Student: The target is a DUF2251 domain-containing protein from Pseudomonadota, possibly just one domain of it: MNEIFESAVRSAGDLAGVFEYDGETGYFYLYEVDADSGDKIADVIWIFSGQPDFSQSDVSVRWDSSQRTVGLLIGTVLWAAFDPGSKQKFGGDYRSDGAPNIPNEVICQFTHRQ

The starting binder is an antibody Fv: VH: QVQLQQSGAELMNPGASVKISCKSTGYYNEFYNIEWVKQRPGHGLEWMGEIKLLNFKTNHNEKFKGKAIFTADASSNTAYMELSSLTSEDSAVYYCARDELPFSTRLAYWGQGTLVTVSA VL: DVLMTQTPLSLPVSLGDQASISCRSSQTLLDSNGNNFLEWYLQKPGQSPKLLIYKASNRASGVPDRVSGSGSGTDFTLKISRVEAEDLGVYYCFQRLKVPKTFGGGTKLEIK

Predicted complex (target, then binder):
Amino acid sequence: MNEIFESAVRSAGDLAGVFEYDGETGYFYLYEVDADSGDKIADVIWIFSGQPDFSQSDVSVRWDSSQRTVGLLIGTVLWAAFDPGSKQKFGGDYRSDGAPNIPNEVICQFTHRQ
Amino acid sequence: QVQLQQSGAELMNPGASVKISCKSTGYYNEFYNIEWVKQRPGHGLEWMGEIKLLNFKTNHNEKFKGKAIFTADASSNTAYMELSSLTSEDSAVYYCARDELPFSTRLAYWGQGTLVTVSA
Amino acid sequence: DVLMTQTPLSLPVSLGDQASISCRSSQTLLDSNGNNFLEWYLQKPGQSPKLLIYKASNRASGVPDRVSGSGSGTDFTLKISRVEAEDLGVYYCFQRLKVPKTFGGGTKLEIK
Repeated sequence: MNEIFESAVRSAGDLAGVFEYDGETGYFYLYEVDADSGDKIADVIWIFSGQPDFSQSDVSVRWDSSQRTVGLLIGTVLWAAFDPGSKQKFGGDYRSDGAPNIPNEVICQFTHRQ
Repeated sequence: QVQLQQSGAELMNPGASVKISCKSTGYYNEFYNIEWVKQRPGHGLEWMGEIKLLNFKTNHNEKFKGKAIFTADASSNTAYMELSSLTSEDSAVYYCARDELPFSTRLAYWGQGTLVTVSA
Repeated sequence: DVLMTQTPLSLPVSLGDQASISCRSSQTLLDSNGNNFLEWYLQKPGQSPKLLIYKASNRASGVPDRVSGSGSGTDFTLKISRVEAEDLGVYYCFQRLKVPKTFGGGTKLEIK
């Protein structure tokens, strides 16, 4: 299996975005770092199934400058995001010939530097 | 393939301390927790607590606070449990276990167990 | 603490029989998202426990279809539709919704 793993813990240390491809399916998780019981994965976005047309080096996970939104980038494109404060999630369903279904306001909030 | 290898059996005197190791090999990331489970001979399983590999924070069953200390060494992928002030009640097999993403709410991988025997 | 009560303590069977093991918790194991944080483990003599079922009804990798979990809230059941020799051992239910996480007392599945 050619596994891919990328993550980013926000500066408060309480939440992380985690991308994991296990060789069959790629998921983007919102992970609760301090959870002591129950489900440590607060939310999930299905990204794709099968073999990727990208590699480990194409994947990044990062929080925006305000530490509010965590995103999965494939190449330079935001393909998935979580906003934990509003309990909203965006994107997924990666296709090499497609575009992410993410509102422009989310993309702008995430990609603008302050 | 993930494997958890525990340190060998220990024969201990009452009042002593013992440190048990649990080394992870195979696929690894820092979001896994290592959980510790006690099994006295002829008895069932008892959850002792856990350590988060990301930040080394611990969570104890209150029954074992003061008895067990959990630590980990990221450079060697090894977790430890130290038992102090040993009595005959501490004679047991001790297991480490690890969950698996995306199913981090389950114990998918277990060590082989470490027998601790506290002499009379 | 959440008390986990398994019945029966011992379940003698013949190979090919159906087996059913009950686990009852003193508090609900259903979270606000509709997941039951109840797992089943099998421990064979001299071996580590092995995960069979998680979130009440999901089979772990490598667990045969004849093993199934059901139930919700406080009452849970493990069923084996046709017992084989590899199914013998001690079964434990385990809750991970509340701290401390707790095991049931175990049910020994053994040949008559």

Where do they meet?

Tutor: Target strands present a largely hydrophobic patch around Phe5, Val9, Val18 and Tyr31, which VH Phe31 covers. VH CDR2 and the VL loops meet an acidic target loop containing Asp34, Asp36 and Asp39. Residues marked VH or VL are the binder's, numbered sequentially along each chain. All structures and outcomes here are predictions, with no measurements behind them.

Student: With VH K57Y, how does the variant compare with the starting design?

Tutor: It is predicted to bind worse. VH Lys57 forms a salt bridge with target Asp34, whereas tyrosine only grazes target Asp36. VH Lys52 also loses its packing against Asp34. This acidic loop probably favors the positive charge.

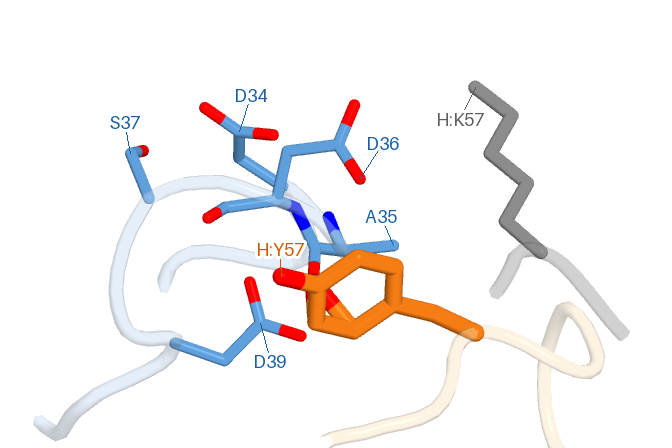
VH K57Y near target Asp34, Asp36 and Asp39, with the old side chain gray, the new one orange and target residues blue. The close-ups each come from a single predicted structure, whose polar contacts are dashed; the description keeps to bonds found in a majority of the models.

Student: Is VL F37Q with VL V99S enhancing, neutral or detrimental?

Tutor: Detrimental to predicted affinity. Glutamine still lies against target Gly38 and Asp39, as phenylalanine does, but serine gives up valine's packing against target Asp36 and just brushes Ser37. Both substitutions reduce nonpolar surface, and this variant cannot separate their effects.

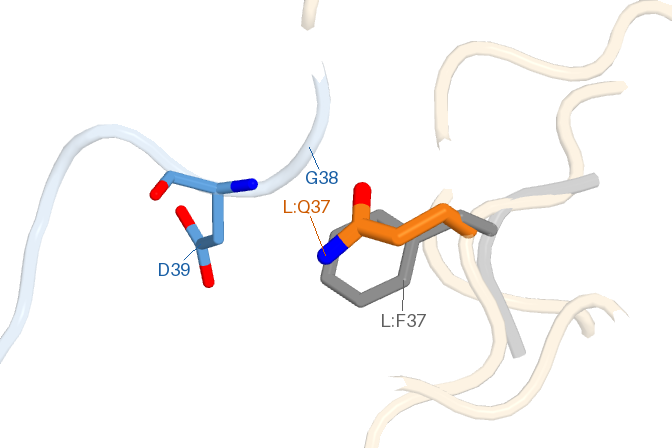
VL F37Q beside target Gly38 and Asp39.

Student: Would VH Y32S with VL F37L be worth keeping?

Tutor: No, predicted binding declines. VH position 32 trades a marginal contact with target Glu20 for one with Lys40, while VL Leu37 still covers target Gly38 and Asp39. Two aromatic rings are gone, but the contacts offer no clear explanation.

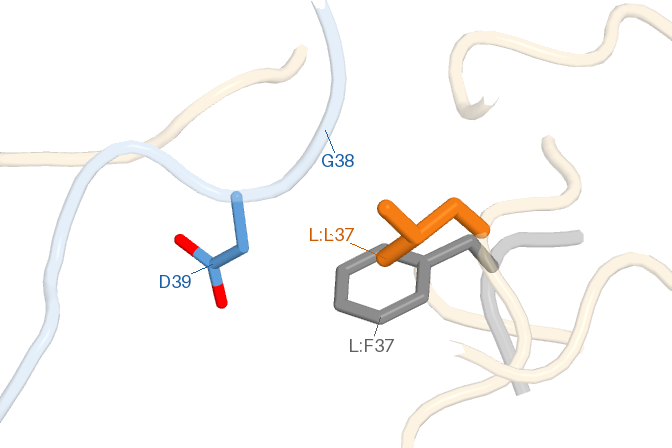
VL F37L beside target Gly38 and Asp39.

Student: How does VH N29Y with VL L97V compare with the running best?

Tutor: It is expected to bind far worse, and the complex cannot be modelled reliably. In the running best, VH Asn29 rests against target Phe5 and VL Leu97 makes a backbone hydrogen bond to target Ser37. With no trustworthy new contacts, neither substitution can be singled out.

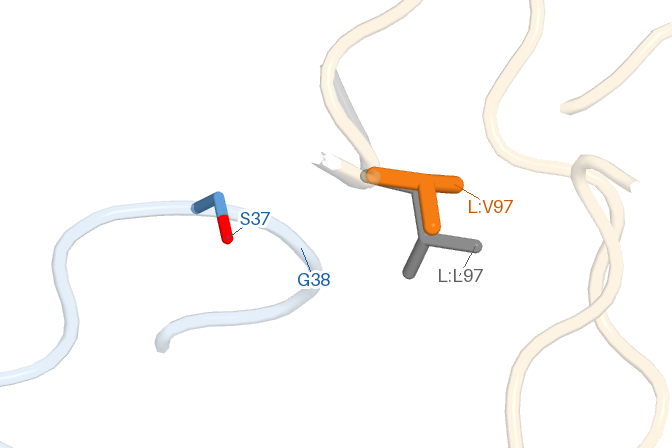
VL L97V near target Ser37 and Gly38, with the variant laid onto the earlier design's pose.

Student: How would you classify VL L97F?

Tutor: Strongly detrimental in the prediction. The backbone bond to target Ser37 survives, but the ring adds no contact of its own. Elsewhere, VH Phe103 replaces VH Pro102 against target Tyr29 and also reaches Val18, while VH Asn55 bonds to target Asp34. These shifts do not explain so large a drop.

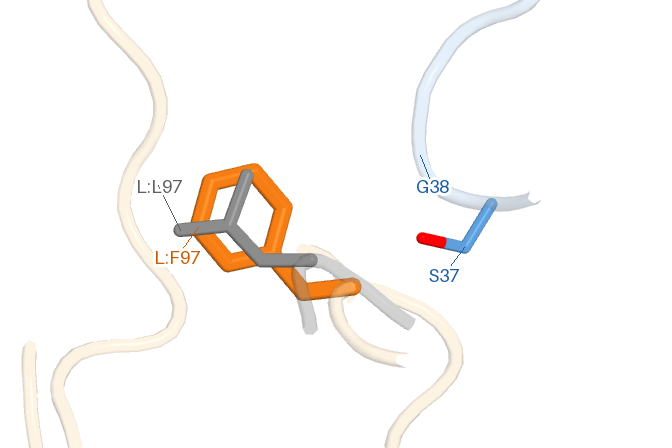
VL L97F beside target Ser37 and Gly38.

Student: Is VL K101V worth adopting?

Tutor: No, predicted binding falls sharply. VL Lys101 only skirts target Asp36 and Ser37, and valine makes no lasting contact. Yet the binder shifts, losing the hydrogen bonds from VH Tyr27 to target Glu20 and from VH Phe31's backbone to target Tyr31. The lysine may help orient the binder against the acidic loop.

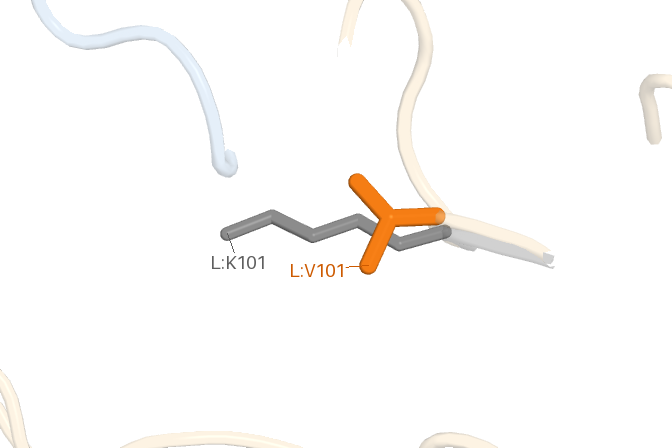
VL K101V, with the old binder laid onto the new pose and no target residue close enough to draw.

Student: How does VH F31M measure up against the running best?

Tutor: Its modelled binding is worse. VH Phe31 nestles among target Phe5, Ser7, Val9, Ala16, Val18 and Tyr31, while methionine finds no stable hold. VH Leu54 now reaches target Tyr31 and VH Glu50 pairs with target Lys40, apparently without compensating. A flexible chain seems a poor substitute for a broad, flat ring here.

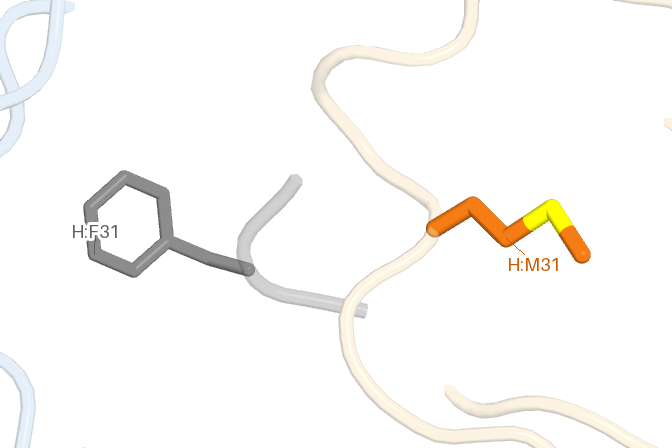
VH F31M, with the old binder laid onto the new pose and no target residue near enough to show.

Student: And VH F31T: enhancing, neutral or detrimental?

Tutor: Severely detrimental to predicted binding, with no dependable placement of the binder. Threonine is small and partly polar, so it presumably cannot cover the hydrophobic patch that the ring fills. Together with methionine, it suggests that both size and shape matter.

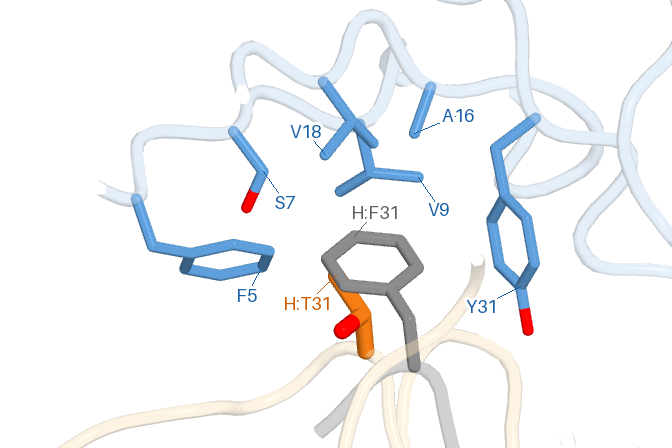
VH F31T with target Phe5, Ser7, Val9, Ala16, Val18 and Tyr31.

Student: Would you keep VH S104D with VL V99L?

Tutor: No, binding is predicted to weaken. VH Ser104 lightly touches target Lys40 and Ile41, whereas aspartate has no consistent partner. VL Leu99 retains valine's contact with target Asp36 and adds Ser37, but VH Lys52 loses its packing against target Asp34. Extra negative charge may be unwelcome, though neither substitution is isolated.

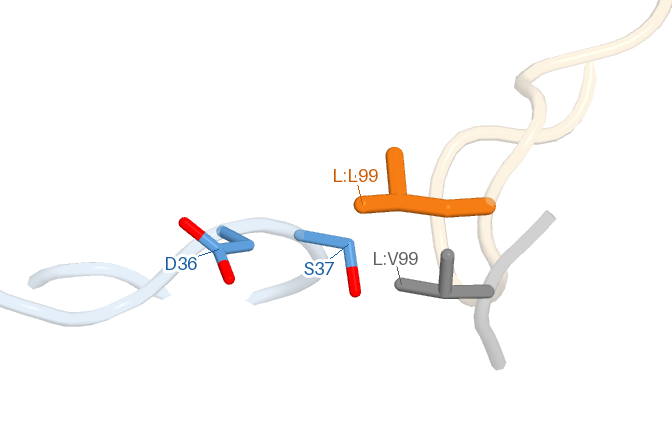
VL V99L beside target Asp36 and Ser37.

Student: Where does VH N29E stand against the running best?

Tutor: It is predicted to bind far worse, and its position on the target is uncertain. VH Asn29 lies against target Phe5, near Glu20. Glutamate would put a longer, negative side chain beside an aromatic ring and another acid, plausibly a poor match for both.

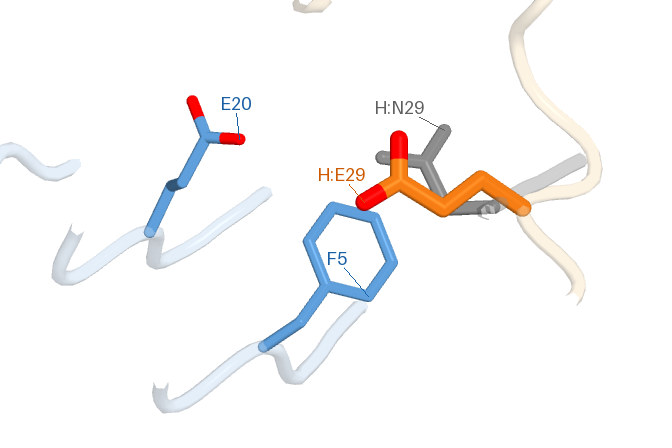
VH N29E near target Phe5 and Glu20.

Student: How do you classify VH K57Y combined with VH N59D?

Tutor: Highly detrimental as modelled, leaving no reliable pose. Besides removing the salt bridge to target Asp34, this replaces VH Asn59, which lies against target Asp36 and hydrogen-bonds to its backbone. K57Y alone costs less, so aspartate probably adds damage, perhaps by repelling Asp36 and losing the amide's hydrogen-bond donor.

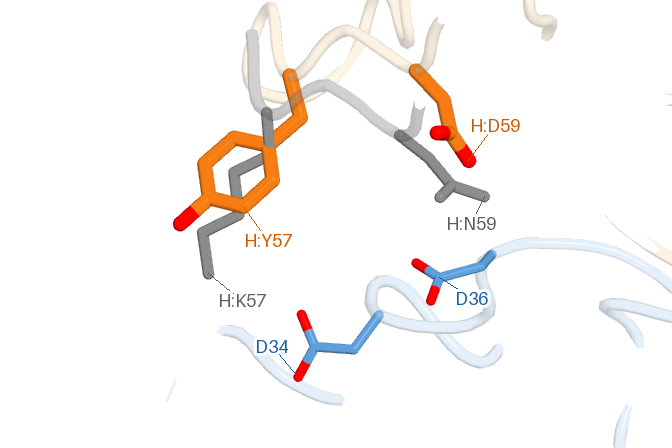
VH K57Y and VH N59D near target Asp34 and Asp36.

Student: Is VL V99S worth keeping on its own?

Tutor: No, expected binding declines. Valine's contact with target Asp36 again gives way to a faint one with Ser37, and VH Phe103 replaces VH Pro102 against target Tyr29. Serine is probably too small to support the loop. It could account for the earlier decline alongside VL F37Q, so glutamine's effect remains unknown.

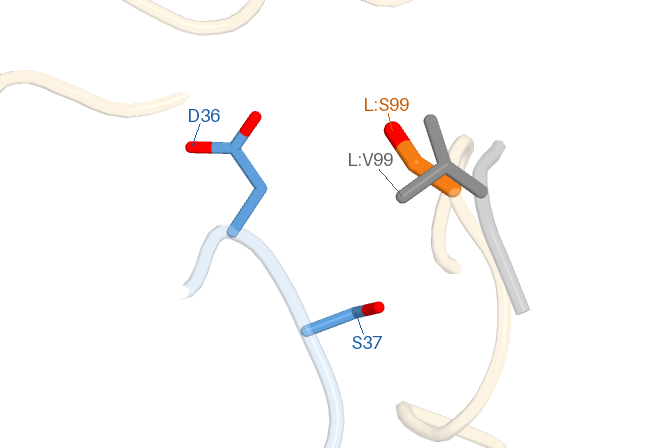
VL V99S beside target Asp36 and Ser37.

Student: How does VH S104E with VL L97F compare?

Tutor: It is predicted to bind far worse than the running best. Glutamate loses serine's light contacts with target Lys40 and Ile41. VL Phe97 keeps the backbone bond to target Ser37, and VH Pro102 again leaves target Tyr29. L97F alone causes a large drop, so we learn little about glutamate beyond its failure to rescue it.

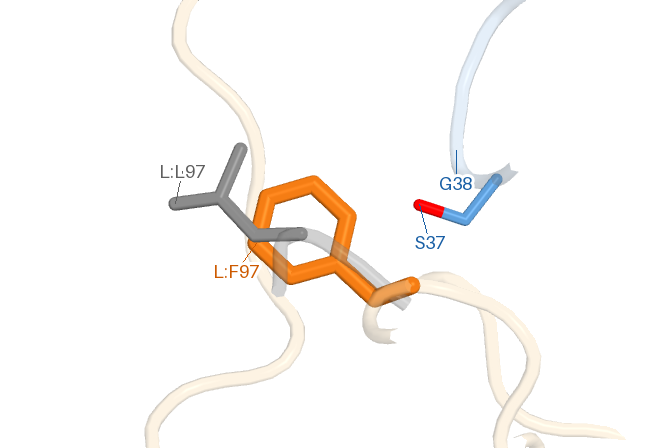
VL L97F, from the paired variant, beside target Ser37 and Gly38.

Student: What is the effect of VH P102K with VL F37M?

Tutor: Enhancing in the prediction, and this becomes the running best. VH Pro102 rests against target Tyr29, whereas lysine forms a salt bridge with target Asp22. VL Met37 preserves the contacts with target Gly38 and Asp39. VH Phe103 also meets target Tyr27, and VH Ser104 and Thr105 hydrogen-bond to target Asp39. Removing proline may let the loop settle differently, but this variant alone cannot assign credit.

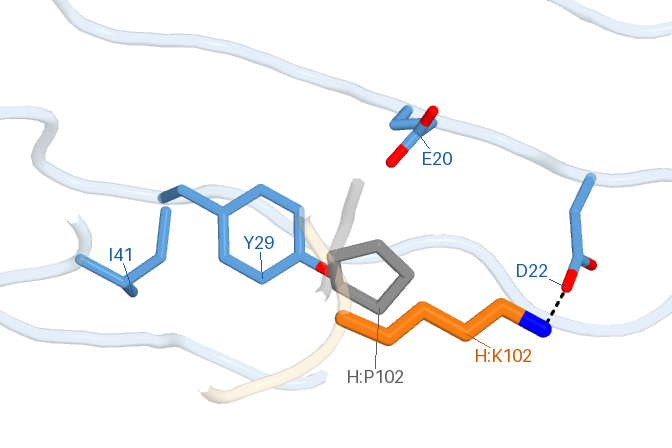
VH P102K among target Glu20, Asp22, Tyr29 and Ile41.

Student: Would VH K102P, restoring proline while keeping VL Met37, be worth adopting?

Tutor: No, predicted binding drops steeply and the pose becomes unreliable. Proline cannot make the salt bridge to target Asp22. This isolates the lysine as important in the new design, and gives no evidence that methionine helps by itself. Both VH Lys102 and VL Met37 stay.

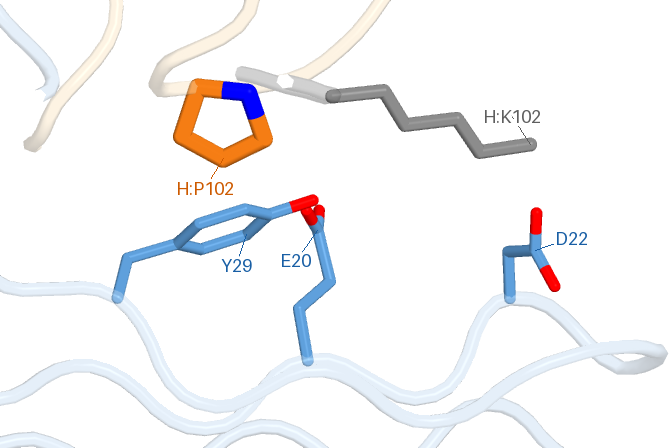
VH K102P near target Glu20, Asp22 and Tyr29, with the variant laid onto the earlier design's pose.

Student: With VL L97R, how does the binder compare with the running best?

Tutor: It is predicted to bind better, so arginine is carried forward. The backbone bond to target Ser37 persists, while VH Lys52 loses its bond to target Ala35's backbone. No new contact explains the gain. Arginine and phenylalanine are both large but fare oppositely here, so general attraction to the acidic loop is a likelier reason than size.

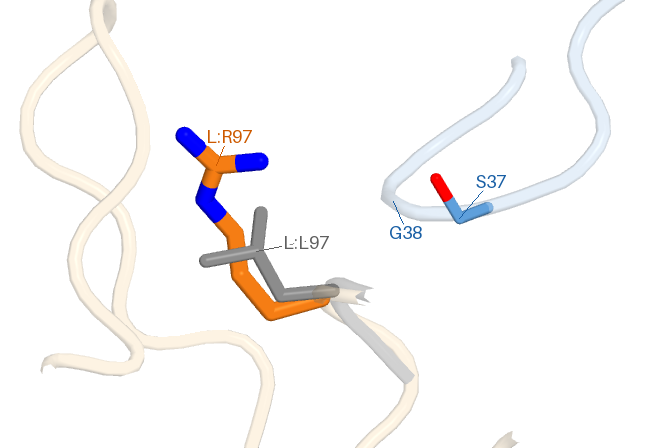
VL L97R beside target Ser37 and Gly38.

Student: Is VL R96N enhancing, neutral or detrimental?

Tutor: Enhancing for predicted affinity, and it is kept. VL Arg96 lies against target Gly38 and shares a backbone hydrogen bond with it. Asparagine retains that bond and adds a side-chain bond to the same backbone, which may suit an exposed glycine better. VH Lys52 regains its bond to target Ala35 and VH Lys102 meets target Tyr27, although VH Thr105 lets go of target Asp39.

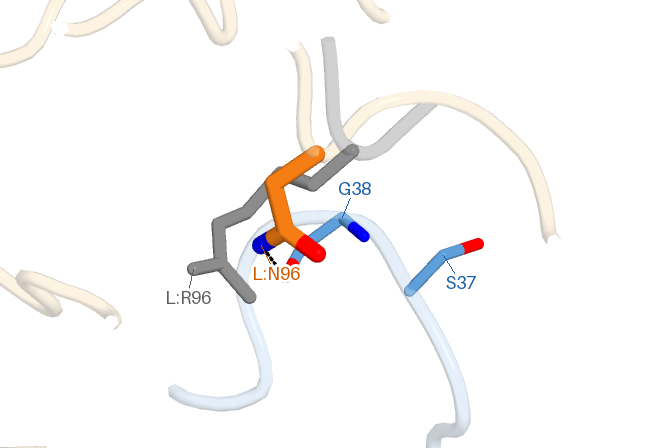
VL R96N beside target Ser37 and Gly38.

Student: Which design is best overall?

Tutor: This last one, carrying VH P102K with VL F37M, R96N and L97R. Its interface is modelled confidently, and it is predicted to bind far better than the start: VH: QVQLQQSGAELMNPGASVKISCKSTGYYNEFYNIEWVKQRPGHGLEWMGEIKLLNFKTNHNEKFKGKAIFTADASSNTAYMELSSLTSEDSAVYYCARDELKFSTRLAYWGQGTLVTVSA VL: DVLMTQTPLSLPVSLGDQASISCRSSQTLLDSNGNNMLEWYLQKPGQSPKLLIYKASNRASGVPDRVSGSGSGTDFTLKISRVEAEDLGVYYCFQNRKVPKTFGGGTKLEIK

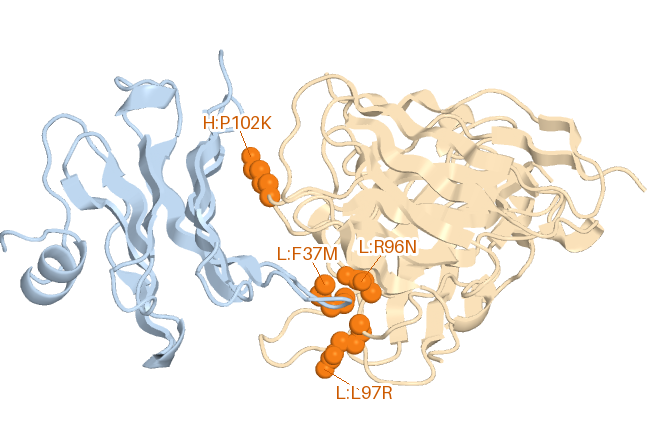
The whole final complex, with the target pale blue, the binder pale orange and side chains that differ from the start as orange spheres.

Student: So what does this target want from a binder?

Tutor: On the strands, the predictions favor an aromatic ring at VH 31 over the hydrophobic patch, with neutral asparagine at VH 29 beside target Phe5 and Glu20.

Around the acids, they favor well-placed positive charge: VH Lys102 for target Asp22, VH Lys57 for Asp34, and VL Arg97 and Lys101 near the loop. VH Lys52 and VL Lys55 pair with target Asp36 and Asp39, though neither is varied here. Charge is not the answer everywhere, since asparagine is preferred to arginine at VL 96, where it bonds to the target backbone. Asparagine at VH 59 and valine at VL 99 appear to suit target Asp36.

The predictions argue against replacing the VH 31 ring with methionine or threonine, removing the lysines at VH 57, VH 102 or VL 101, shrinking VL 99 to serine, or putting phenylalanine at VL 97. Every variant that adds an acid also fares worse, though only VH N29E shows that in isolation.